The target was a PqqD family protein from Staphylococcus, or possibly one domain of it, with this sequence: MTLKKNLFVKYRTLNESGFLIKNNQAYQIDEVGILIWENIDGINNEEDIINIVSAKFNKEKKDIESDVKEFIKELYKNKLIE

Its binding site spanned a set of strands, their connecting loops and the neighbouring helices. The binder was an antibody Fv that started as: VH: QVQLVQSGAEVKKPGSSVKVSCKASGGTLRVSLISWVRQAPGQGLEWMGWILPLLGLQNYAQKFQGRVIITADESSNTAYMELNSLKSEDTAVYYCAKKYFGQPPDGEPHNGNYFDIWGQGTMVTVSS VL: DIVLTQTPLSLPVSLGDQASISCRSSQSYLLSNGNNNLHWYLQKPGQSPKLLIYKVSNRYSGVPDRFSGSGSGTDFTLKISRVEAEDLGVYFCSQYRFGPPYTFGAGTKLELK

Folding the sequences together gives this model.
């Protein structure tokens, strides 16, 4: 199942911090969150994102998988992705 | 080096509102992320929300959504936290705190979410 | 919400002792060995909190080298190699993962025996 951004979410970056903005609420994300967000494109699924994060930060998938899944779950919870 | 000076202690009745000020000196508030954190007597720290004036962004903890308003006045270099519909449980010391949020001074990433400068605190007592 | 559990809640010491304070996160925080966005503050009696350690192990400016932080995954530790009178107070760990809220541990009171 591919991941798709909510079209009404604005995205801004400043000094290695990212901001996802919906309904006048801003969600700050760090470097890892930025990588995840930028690779949610309607093509990648959750496993693709896990692989991208694993490769970028040179970490075994088992060491980061639950963190990536939980981050994606928070994106859904806050309706930042569809 | 930014310094944060807060307004004085307040005594309020239940159902009223309080507005605490936090004036920055030694730097501009515009490029700072200013958070509000409270501490009930004998209790730990509780984050309430933040404002980043440069980008016009803000965020409120869910517990306070609808009761708290955080604003900034760049011309006076002052942030404000207004808490409405006060209850006795809102008796606390209210702190403003900033985190570094500008260009990294030496090219190192400094985007951690920590509070390096704190105001002196403002005691707000809510009693009948 | 991420819960930070500190142990012990009270730590009686004599001056010159080594002290160790634990902070356990309800979830692993994050990705590059768990050492991002876990911070330590000291609140001395009658004062506001002050930053000691940021990002697990980095001493903030002016913090003596007798303070050290370590940990990864969900388990983090602050150590004081030789406690001095100025070190007494309440120690808080904190973190922010994504969206509200920032969370703090309940605090560990470092006090004289």
């Amino acid at each position: 199942m591919t991941l798709k951004k909510n079209l009404f979410v604005k995205y801004r970056t400043l000094n290695e911090s990212g901001f996802l903005i919906k309904n006048n609420q801003a969600y700050q994300i760090d470097e890892v969150g930025i990588l995840i967000w930028e690779n949610i494109d309607g093509i990648n699924n959750e496993e693709d994102i896990i692989n991208i994060v694993s490769a970028k930060f040179n970490k075994e998938k088992k060491d980061i998988e639950s963190d990536v899944k939980e981050f994606i779950k928070e994106l859904y919870k806050n309706k930042l992705i569809e | 080096q930014v310094q944060l000076v807060q307004s004085g202690a307040e005594v309020k009745k239940p159902g009223s509102s309080v507005k605490v000020s936090c004036k920055a000196s030694g730097g501009t508030l515009r490029v700072s992320l200013i958070s509000w954190v409270r501490q009930a007597p004998g209790q730990g720290l509780e984050w309430m929300g933040w404002i980043l004036p440069l980008l016009g962004l803000q965020n409120y903890a869910q517990k306070f959504q609808g009761r708290v308003i955080i604003t900034a006045d760049e011309s006076s270099n002052t942030a404000y936290m207004e808490l409405n519909s006060l209850k006795s449980e809102d008796t606390a010391v209210y702190y403003c705190a900033k985190k570094y949020f500008g260009q990294p001074p030496d090219g190192e990433p400094h985007n951690g979410n920590y509070f390096d400068i704190w105001g002196q605190g403002t005691m707000v007592t809510v009693s009948s | 919400d991420i819960v930070l559990t500190q142990t012990p809640l009270s730590l009686p010491v004599s001056l010159g002792d080594q002290a160790s304070i634990s902070c356990r996160s309800s979830q692993s925080y994050l990705l590059s060995n768990g050492n991002n966005n876990l911070h330590w503050y000291l609140q001395k009696p009658g004062q506001s909190p002050k930053l000691l350690i940021y990002k697990v192990s980095n001493r903030y400016s002016g913090v003596p080298d007798r303070f050290s932080g370590s940990g990864s995954g969900t388990d983090f530790t602050l150590k004081i190699s030789r406690v001095e009178a100025e070190d007494l107070g309440v120690y808080f760990c904190s973190q922010y993962r994504f969206g509200p809220p920032y969370t703090f541990g309940a605090g560990t009171k470092l006090e004289l025996k």

All structures and all gains, losses and ties described here were estimated by computation, not measured. Residues are numbered sequentially along each chain, not by an antibody scheme. Binder residues carry VH or VL, and unlabelled residues belong to the target. Each candidate was made from and compared with the parent sequence, meaning the best design up to that point.

The first candidate carried VH L55D in CDR-H2, where the leucine lay against Leu14 and Phe19 and its backbone hydrogen-bonded to Arg12. It ranked lower and was dropped. No reliable binding pose emerged, plausibly because a charged carboxylate is costly to bury against hydrophobic strand residues.

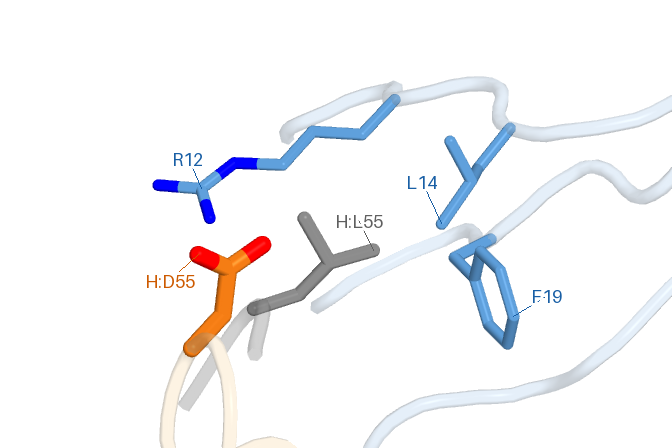
VH L55D laid onto the parent's pose, with the old side chain gray, the new one orange, and target Arg12, Leu14 and Phe19 blue. In every panel, a dashed line is a polar contact in that particular model; the description keeps to bonds found in a majority of the models.

The next candidate combined VH Q58R, VH P109N, VL N33S and VL Y96M. VH Gln58 paired backbones with Ala26, VL Tyr96 rested on Gln28, and VH Pro109 and VL Asn33 grazed Glu16 and Lys59, respectively. The predicted effect was neutral, so the parent sequence stayed. The Ala26 and Gln28 contacts survived, while new hydrogen bonds from VL Ser33 to Asp30 and between the backbones of VL Gly99 and Gln28 brought no net gain.

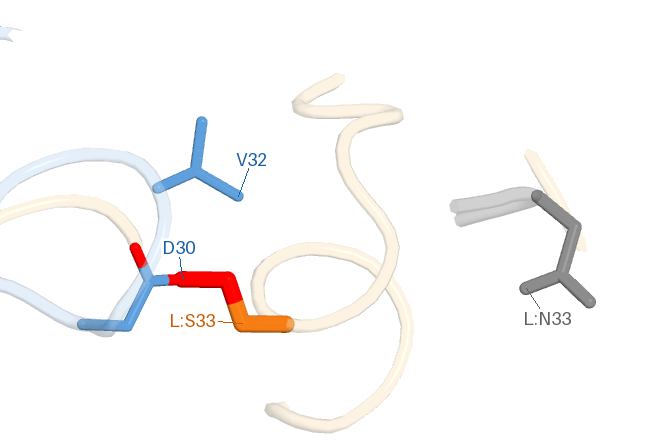
VL N33S near Asp30 and Val32, with the old binder laid onto the new pose.

VH N59S was then tried with VL S32P, VL N33S and VL G99A. VH Asn59 hydrogen-bonded to the Ala26 backbone, and VL Ser32 in CDR-L1 had no stable partner. VL Asn33 brushed Lys59, as VL Gly99 did Tyr27 and Gln28. Predicted affinity rose, and this became the parent sequence. VL Pro32 nestled among Val32, Val53, Phe57 and Ile64, with a backbone hydrogen bond to Lys59, although VL Leu31 lost its packing. VH Ser59 kept the Ala26 bond, VL Ala99 met Tyr27, and VL Ser33 just reached Glu31. A rigid, nonpolar ring on a hydrophobic helical patch was a likely contributor, but none of the mutations was isolated.

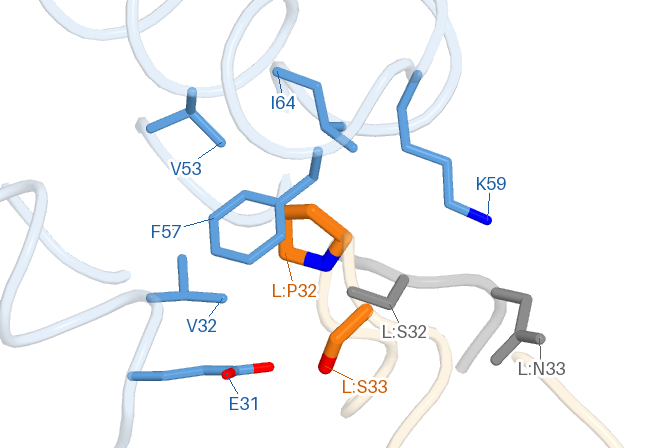
VL S32P and VL N33S with Glu31, Val32, Val53, Phe57, Lys59 and Ile64.

VH Q58R returned alone, at the CDR-H2 position that paired with Ala26. Predicted affinity held about level, and the mutation was not kept. The pairing persisted, as suits a bond that uses no side-chain atoms. Elsewhere, VL Arg97 gained a salt bridge with Asp67, while hydrogen bonds to Asn15 and Lys59 disappeared.

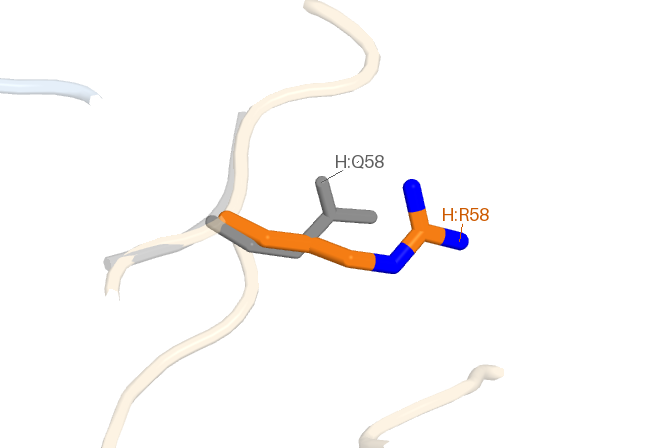
VH Q58R, with no target residue near enough to draw.

Another candidate joined VH F101L and VH N113D to VL R97N and VL A99K. In CDR-H3, VH Phe101 covered Leu14, Ser17 and Phe19, and VH Asn113 skimmed Gln28. In CDR-L3, VL Arg97 contacted Asp67 and Glu70, and VL Ala99 sat on Tyr27. It ranked about the same and was set aside. VH Leu101 still covered Leu14 and Phe19, suggesting that another hydrophobic side chain could serve there. VL Lys99 added a hydrogen bond to Asn78, perhaps offsetting the loss of the VL Arg97 contacts and of the backbone pairing with Ala26.

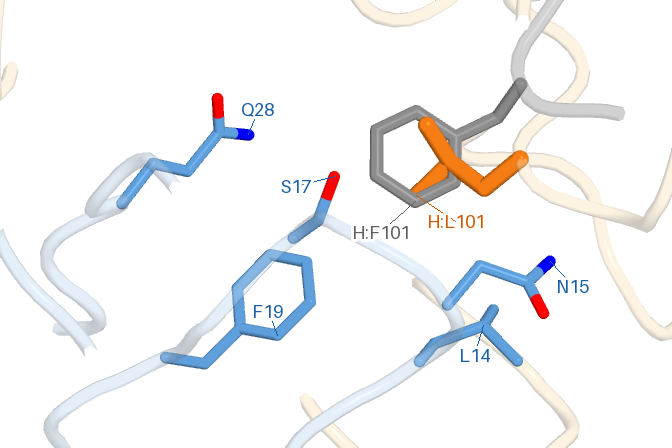
VH F101L with Leu14, Asn15, Ser17 and Phe19.

VH L54I, VH F101Q and VL F98Y came next. Both VH residues lay on Leu14, with VH Phe101 also on Ser17 and Phe19, while VL Phe98 sat in a pocket of Tyr27, Ile29, Phe71, Glu74, Leu75 and Leu80. The modelled interface deteriorated, and the parent sequence stood. VH Ile54 scarcely reached Leu14, VH Gln101 made no lasting contact, and VL Tyr98 retained only Phe71. Added polarity probably suited neither hydrophobic surface, though the blame could not be divided.

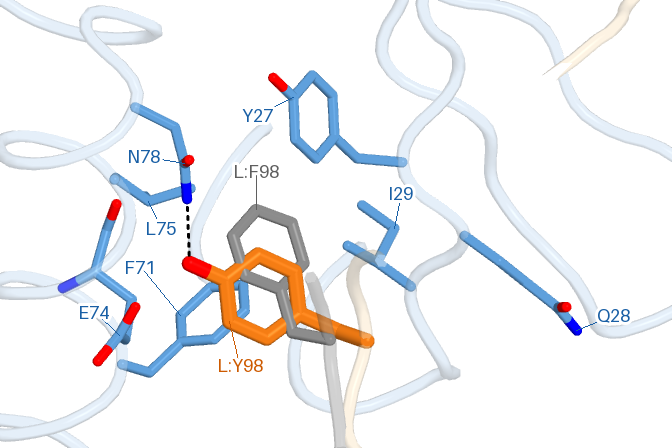
VL F98Y with Tyr27, Ile29, Phe71, Glu74 and Leu75.

The following candidate carried VH L52G, VH L54I and VL F98I, replacing residues that contacted Phe19, Leu14 and the Phe71 pocket, respectively. It ranked far lower and was discarded. The binder could not be placed with confidence, so the cause was uncertain, but removing one side chain and reshaping two may have weakened the packing of both chains at once.

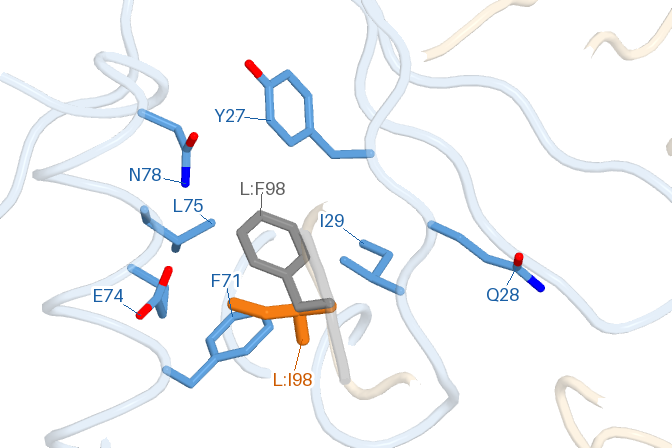
VL F98I with Tyr27, Ile29, Phe71, Glu74 and Leu75.

The single mutation VL P100H replaced a CDR-L3 proline that leaned on Tyr27. Its predicted effect was positive, and it entered the parent sequence. The histidine lay against Glu74 and hydrogen-bonded to it, probably helping by offering that acidic residue a donor, which proline lacks. Hydrogen bonds also formed from VH Ser59 to Gln25 and from VH Lys99 to Gln28, although VL Pro32 lost touch with Val53 and Phe57.

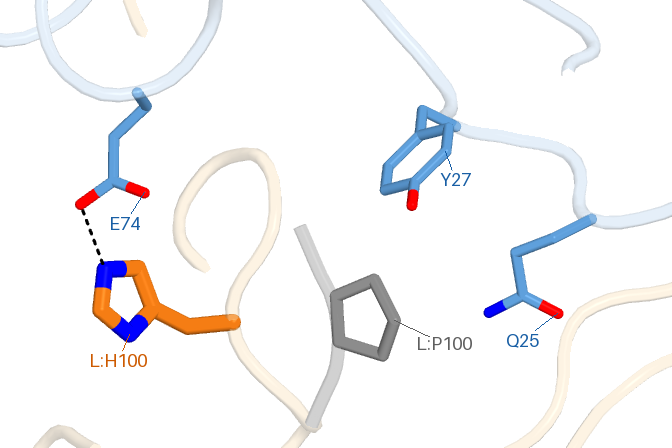
VL P100H with Gln25, Tyr27 and Glu74.

VH H110D, VL S33H and VL F98V were tested together. VH His110 rested on Glu16, VL Ser33 grazed Asp30, and VL Phe98 occupied its pocket. Predicted affinity fell sharply, and none was retained. VH Asp110 lost Glu16, possibly through charge repulsion, and VL His33 only brushed Glu31 and Phe57. VL Val98 kept Ile29 and Phe71 but seemed too small to reach Tyr27, Glu74 and Leu75.

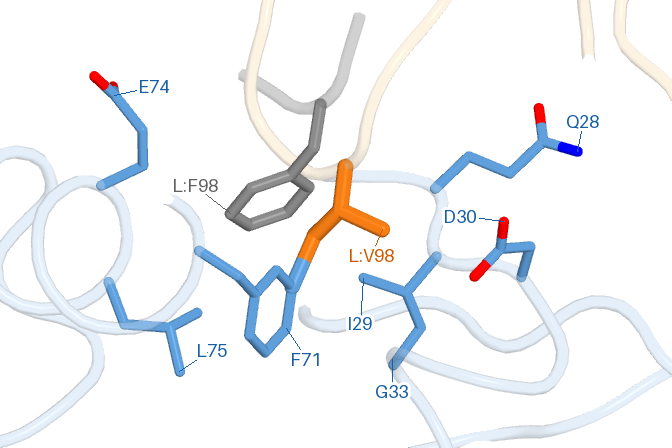
VL F98V with Ile29, Phe71, Glu74 and Leu75.

Next came VH L29I with VL L30N and VL L31S. VH Leu29 had no regular target contact, VL Leu30 skimmed Asp67, and VL Leu31 lay against Val32, Ile64 and Asp67, with a backbone hydrogen bond to the last. The modelled interface improved, and all three were carried forward. The new residues themselves touched little or nothing, but VL Pro32 regained Val53, Phe57 and its bond to Lys59. A smaller neighbour may have let the proline settle into its patch, although the mutations were not tested separately.

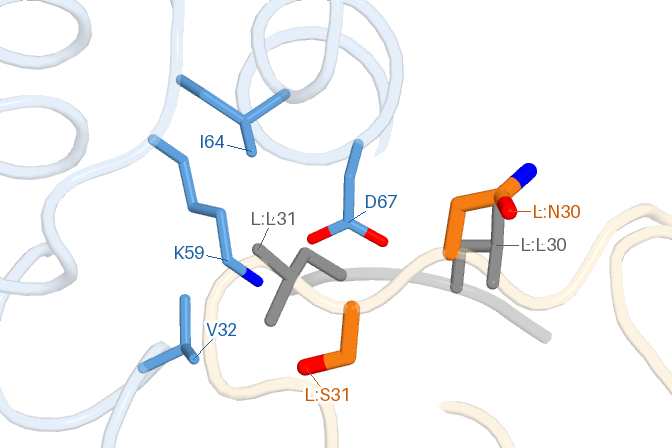
VL L31S and VL L30N with Val32, Lys59, Ile64 and Asp67.

A further candidate combined VH Q58E, VH S59N, VL N30L and VL P32A. Both VH residues bonded to the Ala26 backbone, and VH Ser59 also to Gln25. VL Asn30 lightly touched Asp67, while VL Pro32 covered the helical patch. The predicted effect was strongly negative, leaving the parent sequence in place. VL Ala32 reached only Val32, VL Leu30 had no stable partner, and the backbone pairing with Ala26 and the bonds to Gln25 were gone. The loss probably reflected a looser hold on both helices and strands.

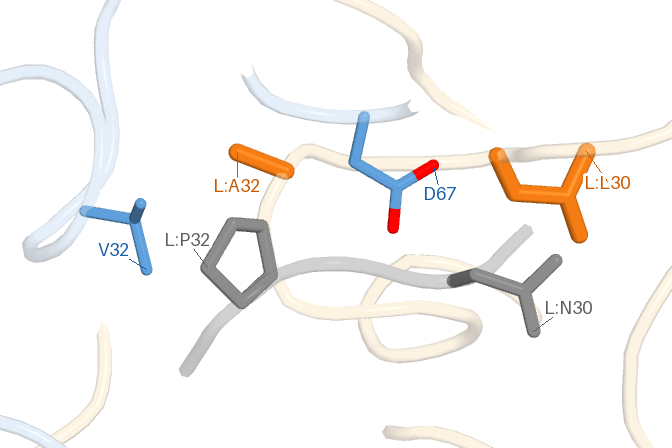
VL P32A and VL N30L near Val32 and Asp67, with the old binder laid onto the new pose.

VH L52A, on its own, shortened a CDR-H2 side chain that rested on Phe19. It was expected to hurt binding and was not adopted. The alanine merely grazed Leu14, VH Phe101 also lost Phe19, and VH Tyr60 lost its bond to Gln25. VH Leu33 picked up Phe19, apparently without compensating. The bulk of VH Leu52 thus seemed to support the surrounding hydrophobic cluster.

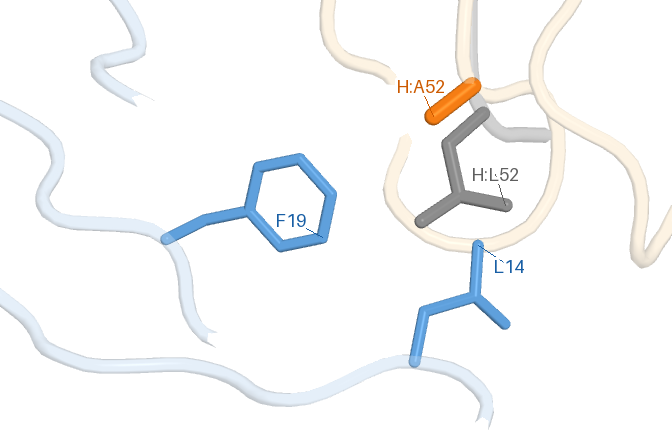
VH L52A with Leu14 and Phe19.

VH S59N and VH N111G were then paired with VL P32S and VL H100P. VH Ser59 bonded to Gln25 and Ala26, VH Asn111 brushed Glu16 and Ser17, VL Pro32 covered the helical patch, and VL His100 bonded to Glu74. The candidate ranked far below the parent sequence and was dropped. VH Asn59 kept both bonds and VH Gly111 made no lasting contact. VL Ser32 touched only Lys59, VL Pro100 traded Glu74 for Tyr27, and CDR-L1 lost its bonds to Glu31, making the VL mutations the likelier cause.

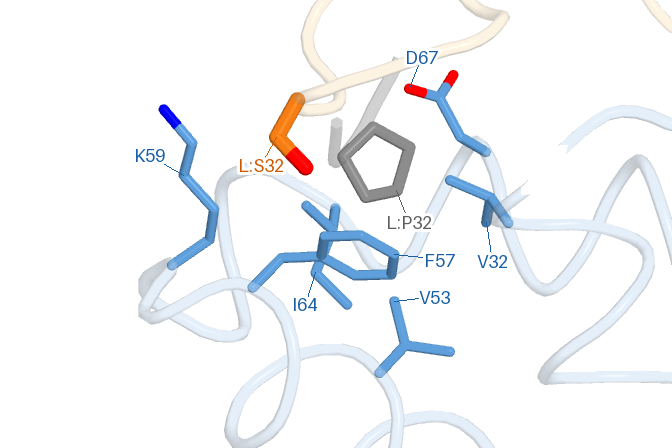
VL P32S with Val32, Val53, Phe57, Lys59, Ile64 and Asp67.

Another candidate carried W50F, K99S, G102T and N113L, all in VH. VH Trp50 lay on Phe19 and Ala26, VH Lys99 bonded to Gln28, and VH Gly102 and VH Asn113 skimmed Asn15 and Gln28, respectively. Predicted affinity was essentially unchanged, and the parent sequence remained. VH Phe50 preserved both contacts, so a smaller aromatic ring appeared sufficient. VH Ser99 lost the Gln28 bond, perhaps balanced by VH Leu113 packing there and by new backbone bonds from CDR-H3 to Asn15 and Ser17.

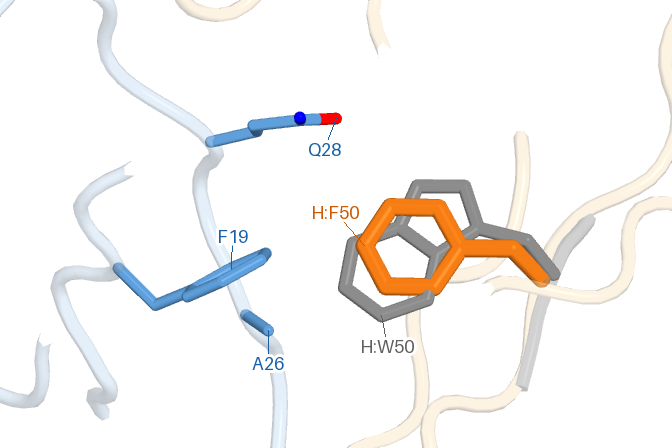
VH W50F with Phe19, Ala26 and Gln28.

VH S59N, VH K99I, VL Y96Q and VL A99G were also tried together. VH Ser59 bonded to Gln25 and Ala26, VH Lys99 and VL Tyr96 both bonded to Gln28, and VL Ala99 sat on Tyr27. Predicted affinity fell, and the candidate was rejected. VH Asn59 kept only Ala26, neither VH Ile99 nor VL Gln96 held a contact, and VL Gly99 left Tyr27. Several losses along one strand probably added up.

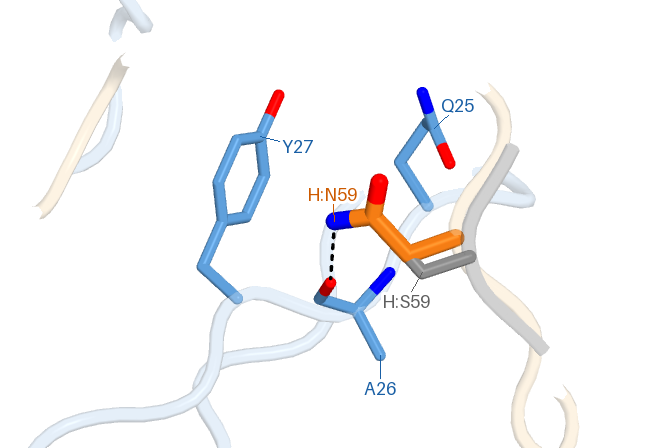
VH S59N with Gln25, Ala26 and Tyr27.

The best design overall was the parent sequence that had accumulated L29I and N59S in VH, and L30N, L31S, S32P, N33S, G99A and P100H in VL. It ranked far higher than the start, with a confidently predicted interface. Its sequence was: VH: QVQLVQSGAEVKKPGSSVKVSCKASGGTIRVSLISWVRQAPGQGLEWMGWILPLLGLQSYAQKFQGRVIITADESSNTAYMELNSLKSEDTAVYYCAKKYFGQPPDGEPHNGNYFDIWGQGTMVTVSS VL: DIVLTQTPLSLPVSLGDQASISCRSSQSYNSPSGNNNLHWYLQKPGQSPKLLIYKVSNRYSGVPDRFSGSGSGTDFTLKISRVEAEDLGVYFCSQYRFAHPYTFGAGTKLELK

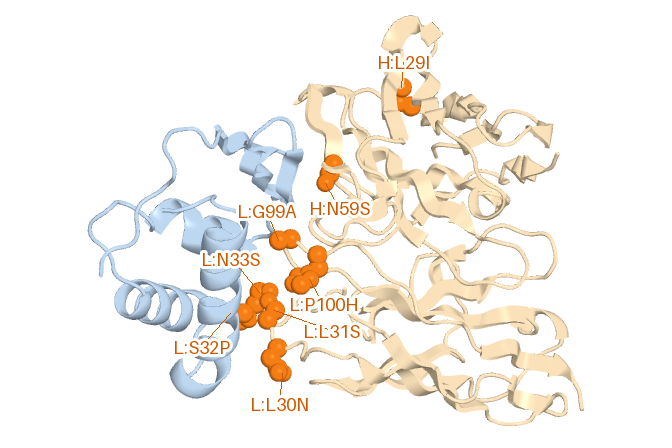
The whole final complex, with the target pale blue, the binder pale orange and side chains that differ from the start as orange spheres.

For this target, the predictions favored three hydrophobic anchors. The strand surface at Leu14 and Phe19 preferred leucines at VH 52 and VH 55, supported by an aromatic ring at VH 50 and phenylalanine or leucine at VH 101. The Phe71 pocket was best served by phenylalanine at VL 98, and the patch around Val53 and Phe57 by proline at VL 32 with a small neighbour at VL 31, though these positions changed only alongside others. Around the anchors, the predictions favored hydrogen bonds: histidine at VL 100 for Glu74, serine at VH 59 for Gln25 and Ala26, and backbone pairing with Ala26 at VH 58, where glutamine and arginine served alike. They argued against putting charged or polar groups into the anchors, trimming them to small side chains, or giving up several contacts along the strand from Gln25 to Gln28 at once.